# Reading a minibinder's interface with a rhodanese domain

Our target is a rhodanese domain-containing protein from the leotiomyceta fungi, and our binder is a 64-residue minibinder.

Target sequence: MSIHTPPAGAQSIAQILEEARSHLQRISAAELLRELQDDEQPPTYVVDIRPAAQRAREGEAYLPEEIDGRHKILVIERNVLEWRFDPQADSRLKDIVDARGYDTRVVIGCSEGYTSSLAARELQRLGLQFATDLEGGFSAWRALLEAGANEGESSTPRP

Starting design: QSFSELYRIQKPRNPEEMRMLRRIVDRVAKELAKVGDEEEAVRRVAEGFSEAERELLRKVLAAQ

Folding the sequences together gives this model.
């Protein structure tokens, strides 16, 4: 018998992650871009929960210029996230949270889209029913934006 | 059941339904700011529902 036998009732991290994701309407990078380009959508806040060292190594997240402003990337590290978005918290981001309260749209991103699912689920437990996370994280988002930039450059076949 | 209770209990199944629901909620909120009464705000917004919006509401209600 292994000393690593789980006690009764324990869940693995994979089980906890799957349970969190069963409550989420996870959004792909392509679906997120469509949302941000939809002029009838209210503001969406894309939240980067990566620690500063990770952001420095991987690069800051960004939105296309035509989208940035109506929708925003916010840098909020995982350890304070809930206090920034709980409409009942004194330390909430008042300008953002007081505008739409529990209807605030939050899309959590991390590097590859694992920790973000747990974070988004906790925001749902606060009552933010429009909270979700980004499939593939900022890695997928960056890849999508880079592919789109190349397509925009080549609107006609290259000679 | 109030409209607020309805959409907060009935979760969208996919991102397309989420986008549509968010537009409806935003329209109701804007109308509520004008008329000060949620039932009247919902009634006014519902008069303008597309067939897709009506179908979403039917599916959400029926699925739960």
């Amino acid at each position: 018998m292994s000393i690593h036998t789980p006690p009764a009732g324990a869940q693995s991290i994979a089980q906890i992650l799957e349970e969190a994701r069963s409550h989420l309407q996870r959004i792909s990078a392509a679906e997120l871009l469509r949302e941000l380009q939809d002029d009838e959508q209210p503001p969406t806040y894309v939240v980067d929960i990566r620690p500063a060292a990770q952001r420095a190594r991987e690069g800051e997240a960004y939105l296309p210029e035509e989208i940035d402003g109506r929708h925003k990337i916010l840098v909020i590290e995982r350890n304070v996230l809930e206090w920034r978005f709980d409409p009942q918290a004194d330390s909430r981001l008042k300008d953002i949270v007081d505008a739409r309260g529990y209807d605030t749209r939050v899309v959590i991103g991390c590097s590859e889209g694992y920790t973000s699912s747990l974070a988004a689920r906790e925001l749902q437990r606060l009552g933010l029913q429009f909270a979700t996370d980004l499939e593939g994280g900022f890695s997928a988002w960056r890849a999508l934006l880079e592919a789109g930039a190349n397509e925009g450059e080549s609107s006609t076949p290259r000679p | 059941q109030s409209f607020s209770e309805l959409y907060r209990i009935q979760k969208p199944r996919n991102p397309e339904e989420m986008r549509m629901l968010r537009r409806i909620v935003d329209r109701v909120a804007k109308e509520l700011a004008k008329v000060g009464d949620e039932e009247e705000a919902v009634r006014r917004v519902a008069e303008g529902f597309s067939e897709a919006e009506r179908e979403l509401l039917r599916k959400v209600l029926a699925a739960q």

Every structure and binding effect here comes from computation, and none is measured.

The binder meets the target through helix 1, a connecting loop and helix 2. In helix 1, Y7 hydrogen-bonds to the target's D103, and R8 forms a salt bridge with it. In the loop, the backbone of P12 hydrogen-bonds to target Q25.

Along helix 2, P15 rests against target E31 and R19 against target E35, while M18, L21 and R22 gather around target F130. Farther on, the binder's R23 pairs with target D38 and E40, its D26 with target R100, and its R27 with target E40.

We compare each mutant with the template, the best design so far.

## Helix 2 and the target's D38–P43 loop

Is the E16D/R27Y mutant likely to gain or lose affinity?

Prediction: likely to lose a great deal. No reliable binding pose emerges. In the template, binder E16 has no steady contact, while R27 forms a salt bridge with target E40. Tyrosine cannot supply that charge, and aspartate favors helices less than glutamate does, so either mutation could contribute.

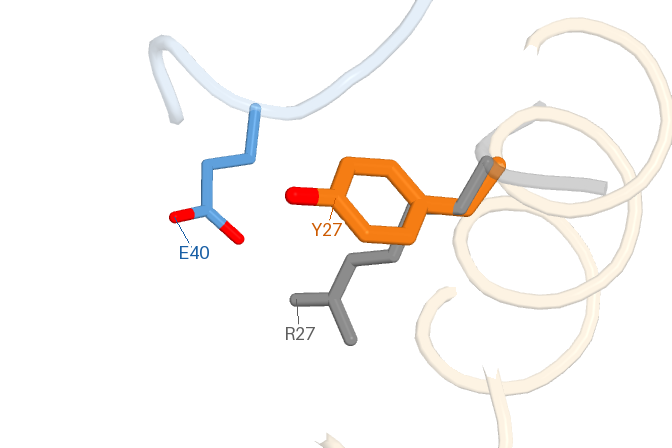
R27Y is overlaid on the template's pose near target E40, with the old side chain gray, the new one orange and target residues blue. Dashes in these pictures mark polar contacts in a single prediction; only those that persist from model to model count as bonds in the text.

Is R22F worth pursuing for binding?

Prediction: yes, it binds better. The binder's arginine forms a salt bridge with target E35 and hydrogen-bonds to Q41 and the P42 and P43 backbone, but it also sits near the target's positive R105. Phenylalanine gives up those bonds and nestles against target Q41, P42, R105 and F130. Binder M18 now reaches R105, and V25 reaches target D103. Nonpolar packing without charge repulsion seems to outweigh the lost bonds. R22F enters the template.

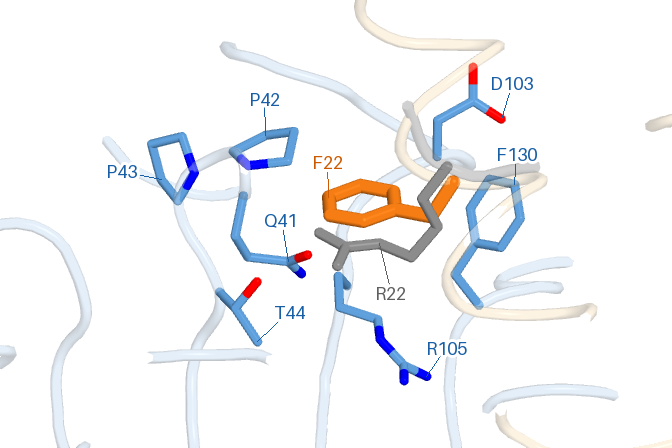
R22F is shown among target Q41, P42, R105 and F130.

True or false: F22V strengthens binding.

Prediction: false; binding is essentially unchanged. Valine loses touch with target Q41 but keeps P42, R105 and F130, so an aromatic ring appears dispensable here. The template retains F22.

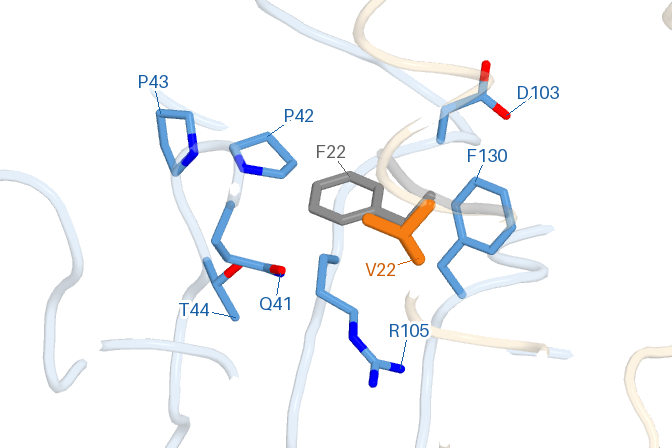
F22V is shown with target Q41, P42, R105 and F130.

## The connecting loop and helix 2

Should we expect K11L to raise or lower affinity?

Prediction: it probably lowers it. The binder's lysine hydrogen-bonds to the side chain and backbone of target H23, despite the nearby positive charge of R121. Leucine cannot make those bonds and lies against target Q129 instead. Binder P15 also loses contact with target Q25 and E31, suggesting that the lysine helps seat the start of helix 2.

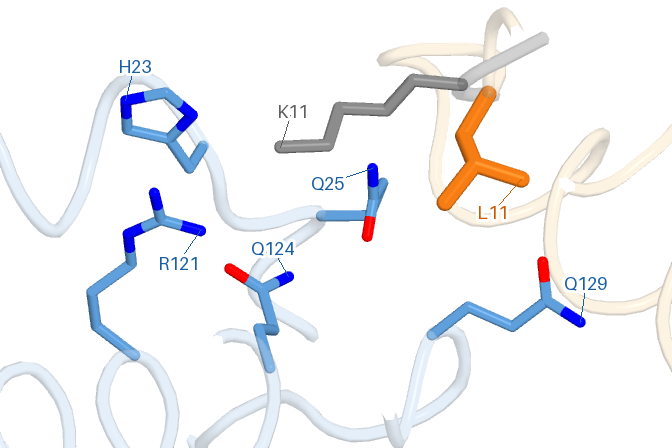
K11L is shown near target H23, R121 and Q129.

Is F22W a promising route to tighter binding?

Prediction: no, it binds far worse. The mutant has no dependable placement on the target. The space bounded by target Q41, P42, R105 and F130 accepts phenylalanine or valine, but tryptophan's double ring may be too large.

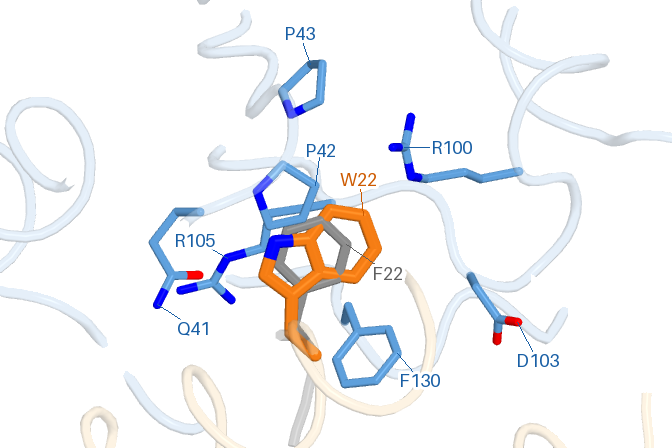
F22W is shown with target Q41, P42, R105 and F130.

True or false: R23P tightens binding.

Prediction: false; binding gets much weaker, and the pose becomes uncertain. Binder R23 forms a salt bridge with target D38 and leans against E40. Proline removes the charge and, lacking a backbone amide hydrogen, probably disrupts helix 2 as well.

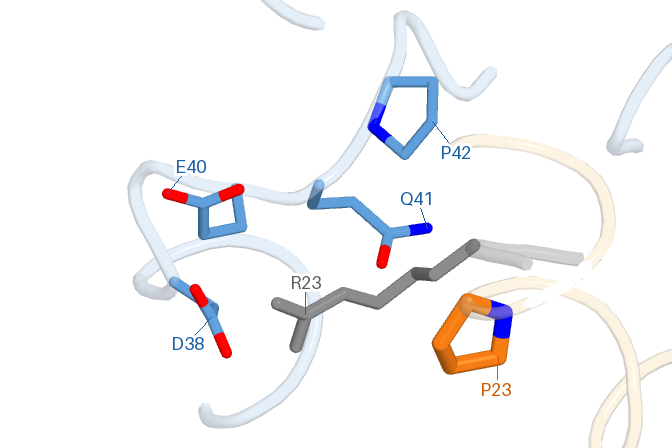
R23P is overlaid on the template's pose beside target D38 and E40.

Does L21H stand to gain or lose affinity?

Prediction: it stands to lose. Both leucine and histidine touch target F130, so the contacts alone do not explain the drop. A polar imidazole may be a poorer neighbor for that greasy ring.

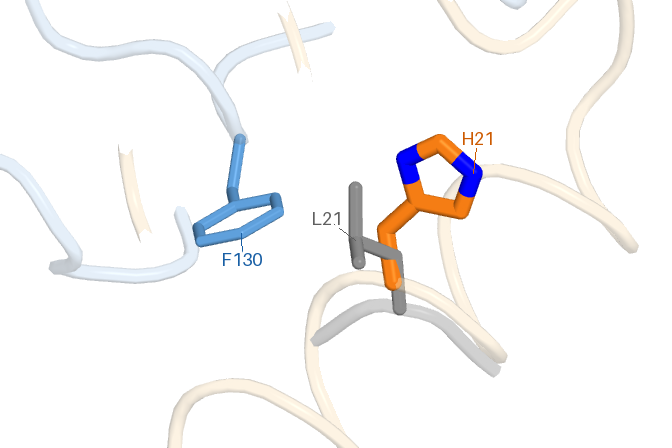
L21H is shown beside target F130.

## Around the target's D103, Q129 and F130

Is Y7F worth taking further?

Prediction: not for binding, which is about the same. In this template, binder Y7 only grazes target D103 and Q129, and phenylalanine just brushes Q129. Binder R8 gains a hydrogen bond to the backbone of target G127, without evident benefit. The tyrosine hydroxyl seems to contribute little.

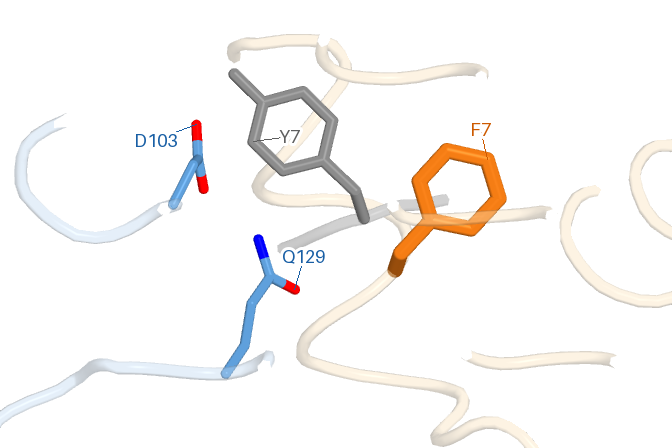
Y7F is shown near target D103 and Q129.

True or false: V25F improves binding.

Prediction: false; binding weakens. Binder V25 fits against target D103 and F130, whereas phenylalanine keeps only F130. Binder P15 also slips away from target E31. The larger side chain may nudge the helix out of position.

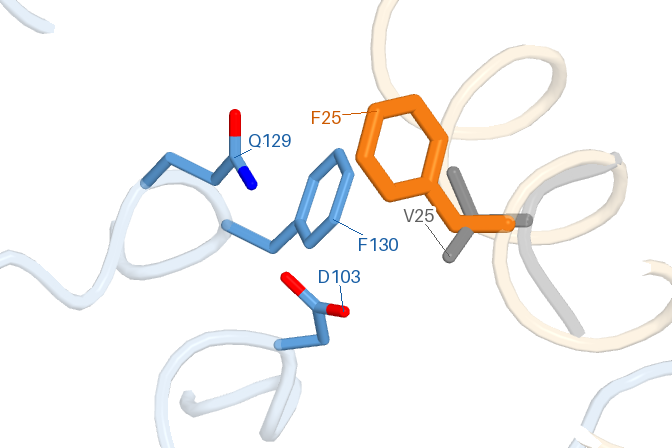
V25F is shown with target D103, Q129 and F130.

Which way is K11R/V25I likely to move affinity?

Prediction: downward. Arginine at binder position 11 keeps the hydrogen bond to the backbone of target H23 but trades the bond to its side chain for one to Q124. Isoleucine at 25 retains target F130 and loses D103, as phenylalanine does. Both mutations are conservative, and we cannot tell which carries the cost.

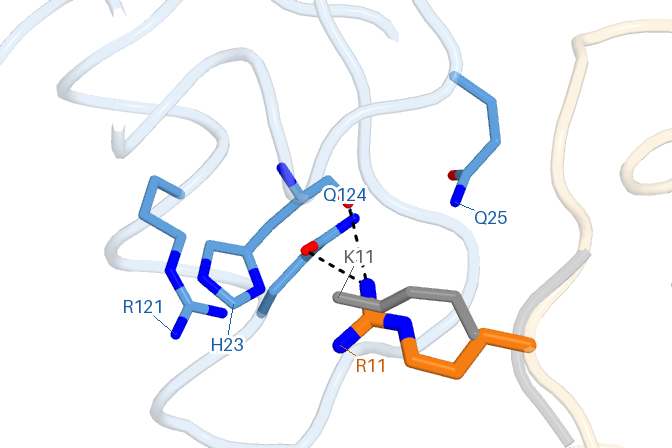
K11R is shown near target H23, R121 and Q124.

Does P12L/F49L merit pursuit as a binder?

Prediction: no, it binds worse. Leucine at binder position 12 loses proline's backbone hydrogen bond to target Q25, and position 49 has no steady target contact before or after. Proline's rigidity may hold the loop in shape, though F49L could also act through the binder's own fold.

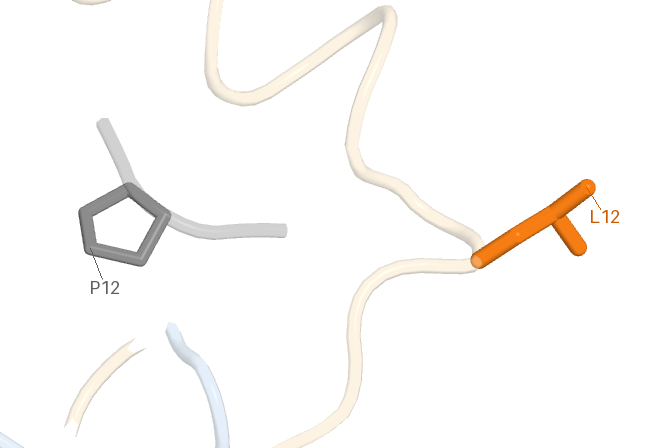
P12L is shown with the old binder overlaid on the new pose and no target residue near enough to draw.

True or false: M18W/F22Y strengthens binding.

Prediction: false; binding is far weaker, with no trustworthy pose. In the template, binder M18 touches target Q25, R105 and F130, and F22 shares the latter two. Enlarging both may crowd this surface, but neither mutation is tested alone.

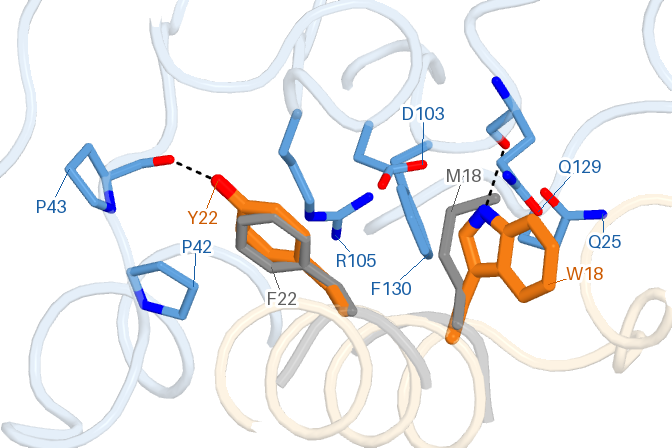
M18W and F22Y are shown around target Q25, P42, R105 and F130.

Is Y7T likely to gain or lose affinity?

Prediction: likely to gain a great deal. Threonine itself makes only glancing contact with target Q129, but binder R8 now hydrogen-bonds to the backbones of target Y102 and G127. Y7F keeps a ring and adds the G127 bond without the Y102 bond, to no effect. Removing the ring therefore plausibly lets helix 1 settle into a better position. Y7T joins R22F in the template.

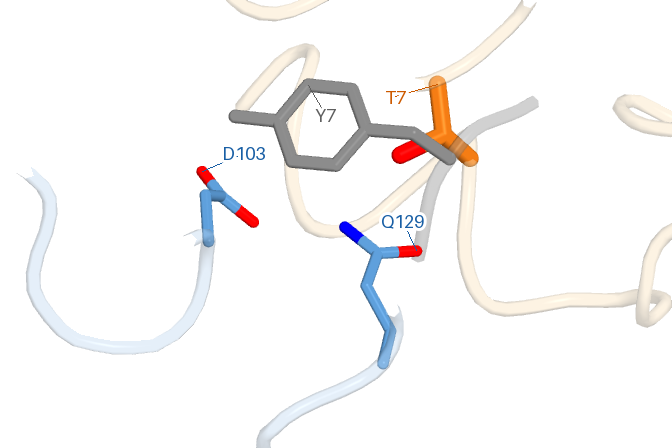
Y7T is shown near target D103 and Q129.

## From the loop along the face of helix 2

Is P15N/L21F worth pursuing?

Prediction: no, it binds much worse. Binder P15 sits against target Q25, I27 and E31. Asparagine keeps the first two, loses E31 and adds a hydrogen bond to target R105. Phenylalanine at 21 still touches target F130, while binder K11 loses the bond it makes to target Q124 in this template. Lost rigidity at 15 or added bulk at 21 could be responsible.

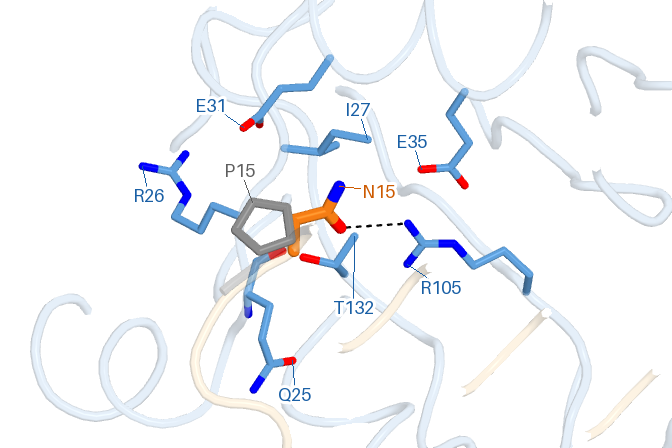
P15N is shown among target Q25, I27, E31 and R105.

True or false: L21V/F22D tightens binding.

Prediction: false; binding falls sharply, and no convincing pose remains. The binder's L21 and F22 both cover target F130. Shortening one and charging the other probably strips away that nonpolar cover. Nearby target R105 might seem a partner for aspartate, but it does not rescue this pair of mutations.

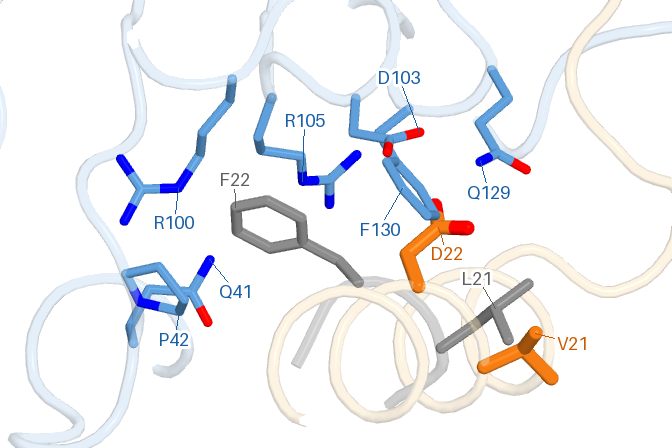
L21V and F22D are overlaid on the template's pose near target P42, R105 and F130.

With T7 in the template, is K11L likely to gain or lose affinity?

Prediction: likely to lose heavily. Here the binder's lysine bonds to target Q124 as well as H23. Leucine again gives up the polar contacts for Q129, and binder P15 parts from target I27 and E31. The steeper loss may reflect the lysine having more to hold.

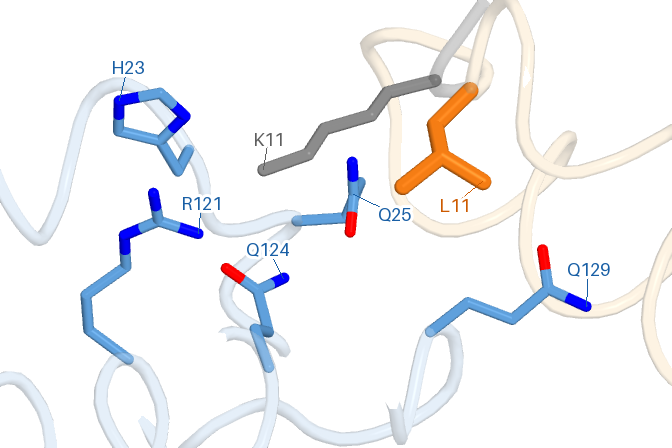
K11L is shown with target H23, Q124 and Q129.

Is R23K worth adopting?

Prediction: not for binding, which holds steady. Lysine preserves the salt bridge to target D38 and also lies along E40, suggesting that either long, positive side chain serves. The template keeps R23.

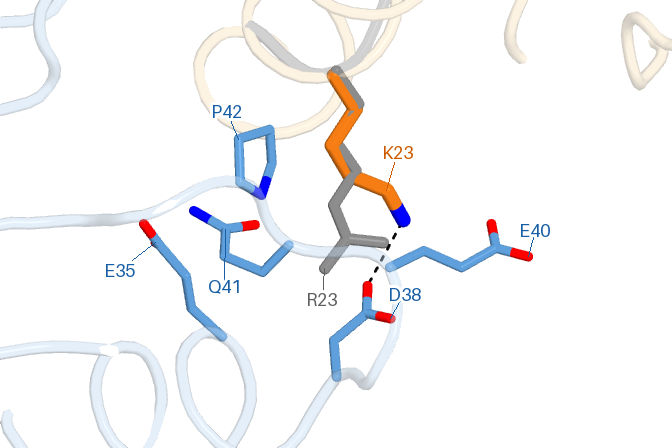
R23K is shown beside target D38 and E40.

True or false: R13K/R19V strengthens binding.

Prediction: true, binding improves. Binder position 13 only skims target Q25 with either residue. At 19, valine keeps the contact with target E35 but drops arginine's salt bridge to D38. Elsewhere, binder A29 meets target R100, and binder K30 no longer sits close to that like charge. This adjustment may explain the gain, though we cannot credit either mutation alone. Both enter the template.

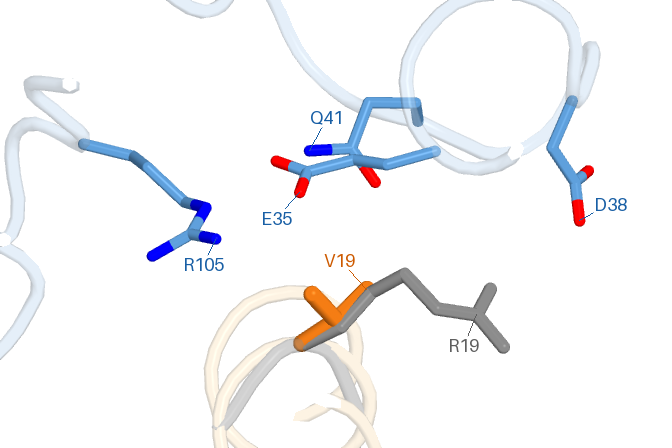
R19V is shown near target E35, D38 and Q41.

Should D26E gain or lose affinity?

Prediction: it should lose a great deal, and its pose is unresolved. Binder D26 tucks against target P42 while forming a salt bridge with R100. Glutamate keeps the charge but is longer by a methylene group, so the site probably demands a particular reach.

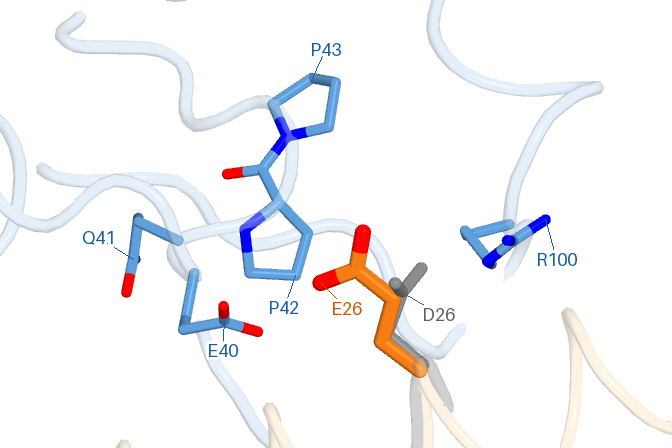
D26E is overlaid on the template's pose near target P42 and R100.

## What this target asks of a binder

The best design carries Y7T, R13K, R19V and R22F. It is predicted to bind far better than the start, with a confidently modelled interface.

Final design: QSFSELTRIQKPKNPEEMVMLFRIVDRVAKELAKVGDEEEAVRRVAEGFSEAERELLRKVLAAQ

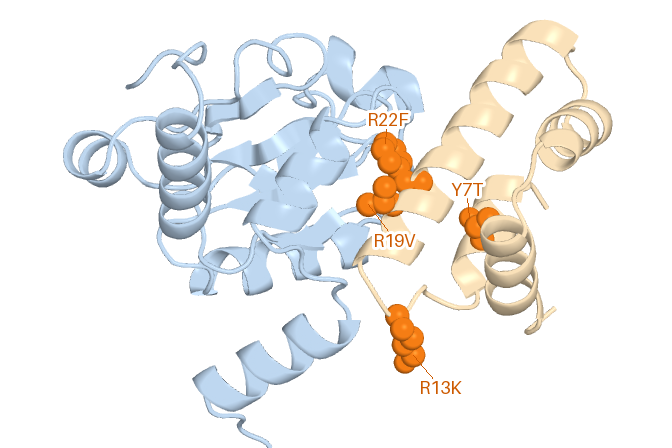
The final complex shows the target in pale blue, the binder in pale orange and the mutated side chains as orange spheres.

The predictions favor a nonpolar center around target F130, built from binder M18, L21, F22 and V25. Phenylalanine or valine suits position 22, where arginine does less well and tryptophan fares badly. Leucine is preferred to histidine at 21, and valine to phenylalanine at 25.

Around that center, they favor well-placed polar groups. Threonine at binder position 7 does better than an aromatic ring, with R8 engaging target D103 and the Y102 and G127 backbone. Lysine at 11 reaches target H23 and Q124, arginine or lysine at 23 pairs with target D38, and aspartate at 26 meets target R100. The binder's prolines at 12 and 15 look worth keeping, and K13 with V19 looks beneficial, although that evidence comes from paired mutations.

The predictions argue against extra bulk in the center, leucine at 11, proline at 23 and even a slightly longer acid at 26. They also caution against keeping a salt bridge for its own sake, since both R22F and R13K/R19V give one up and are expected to bind better.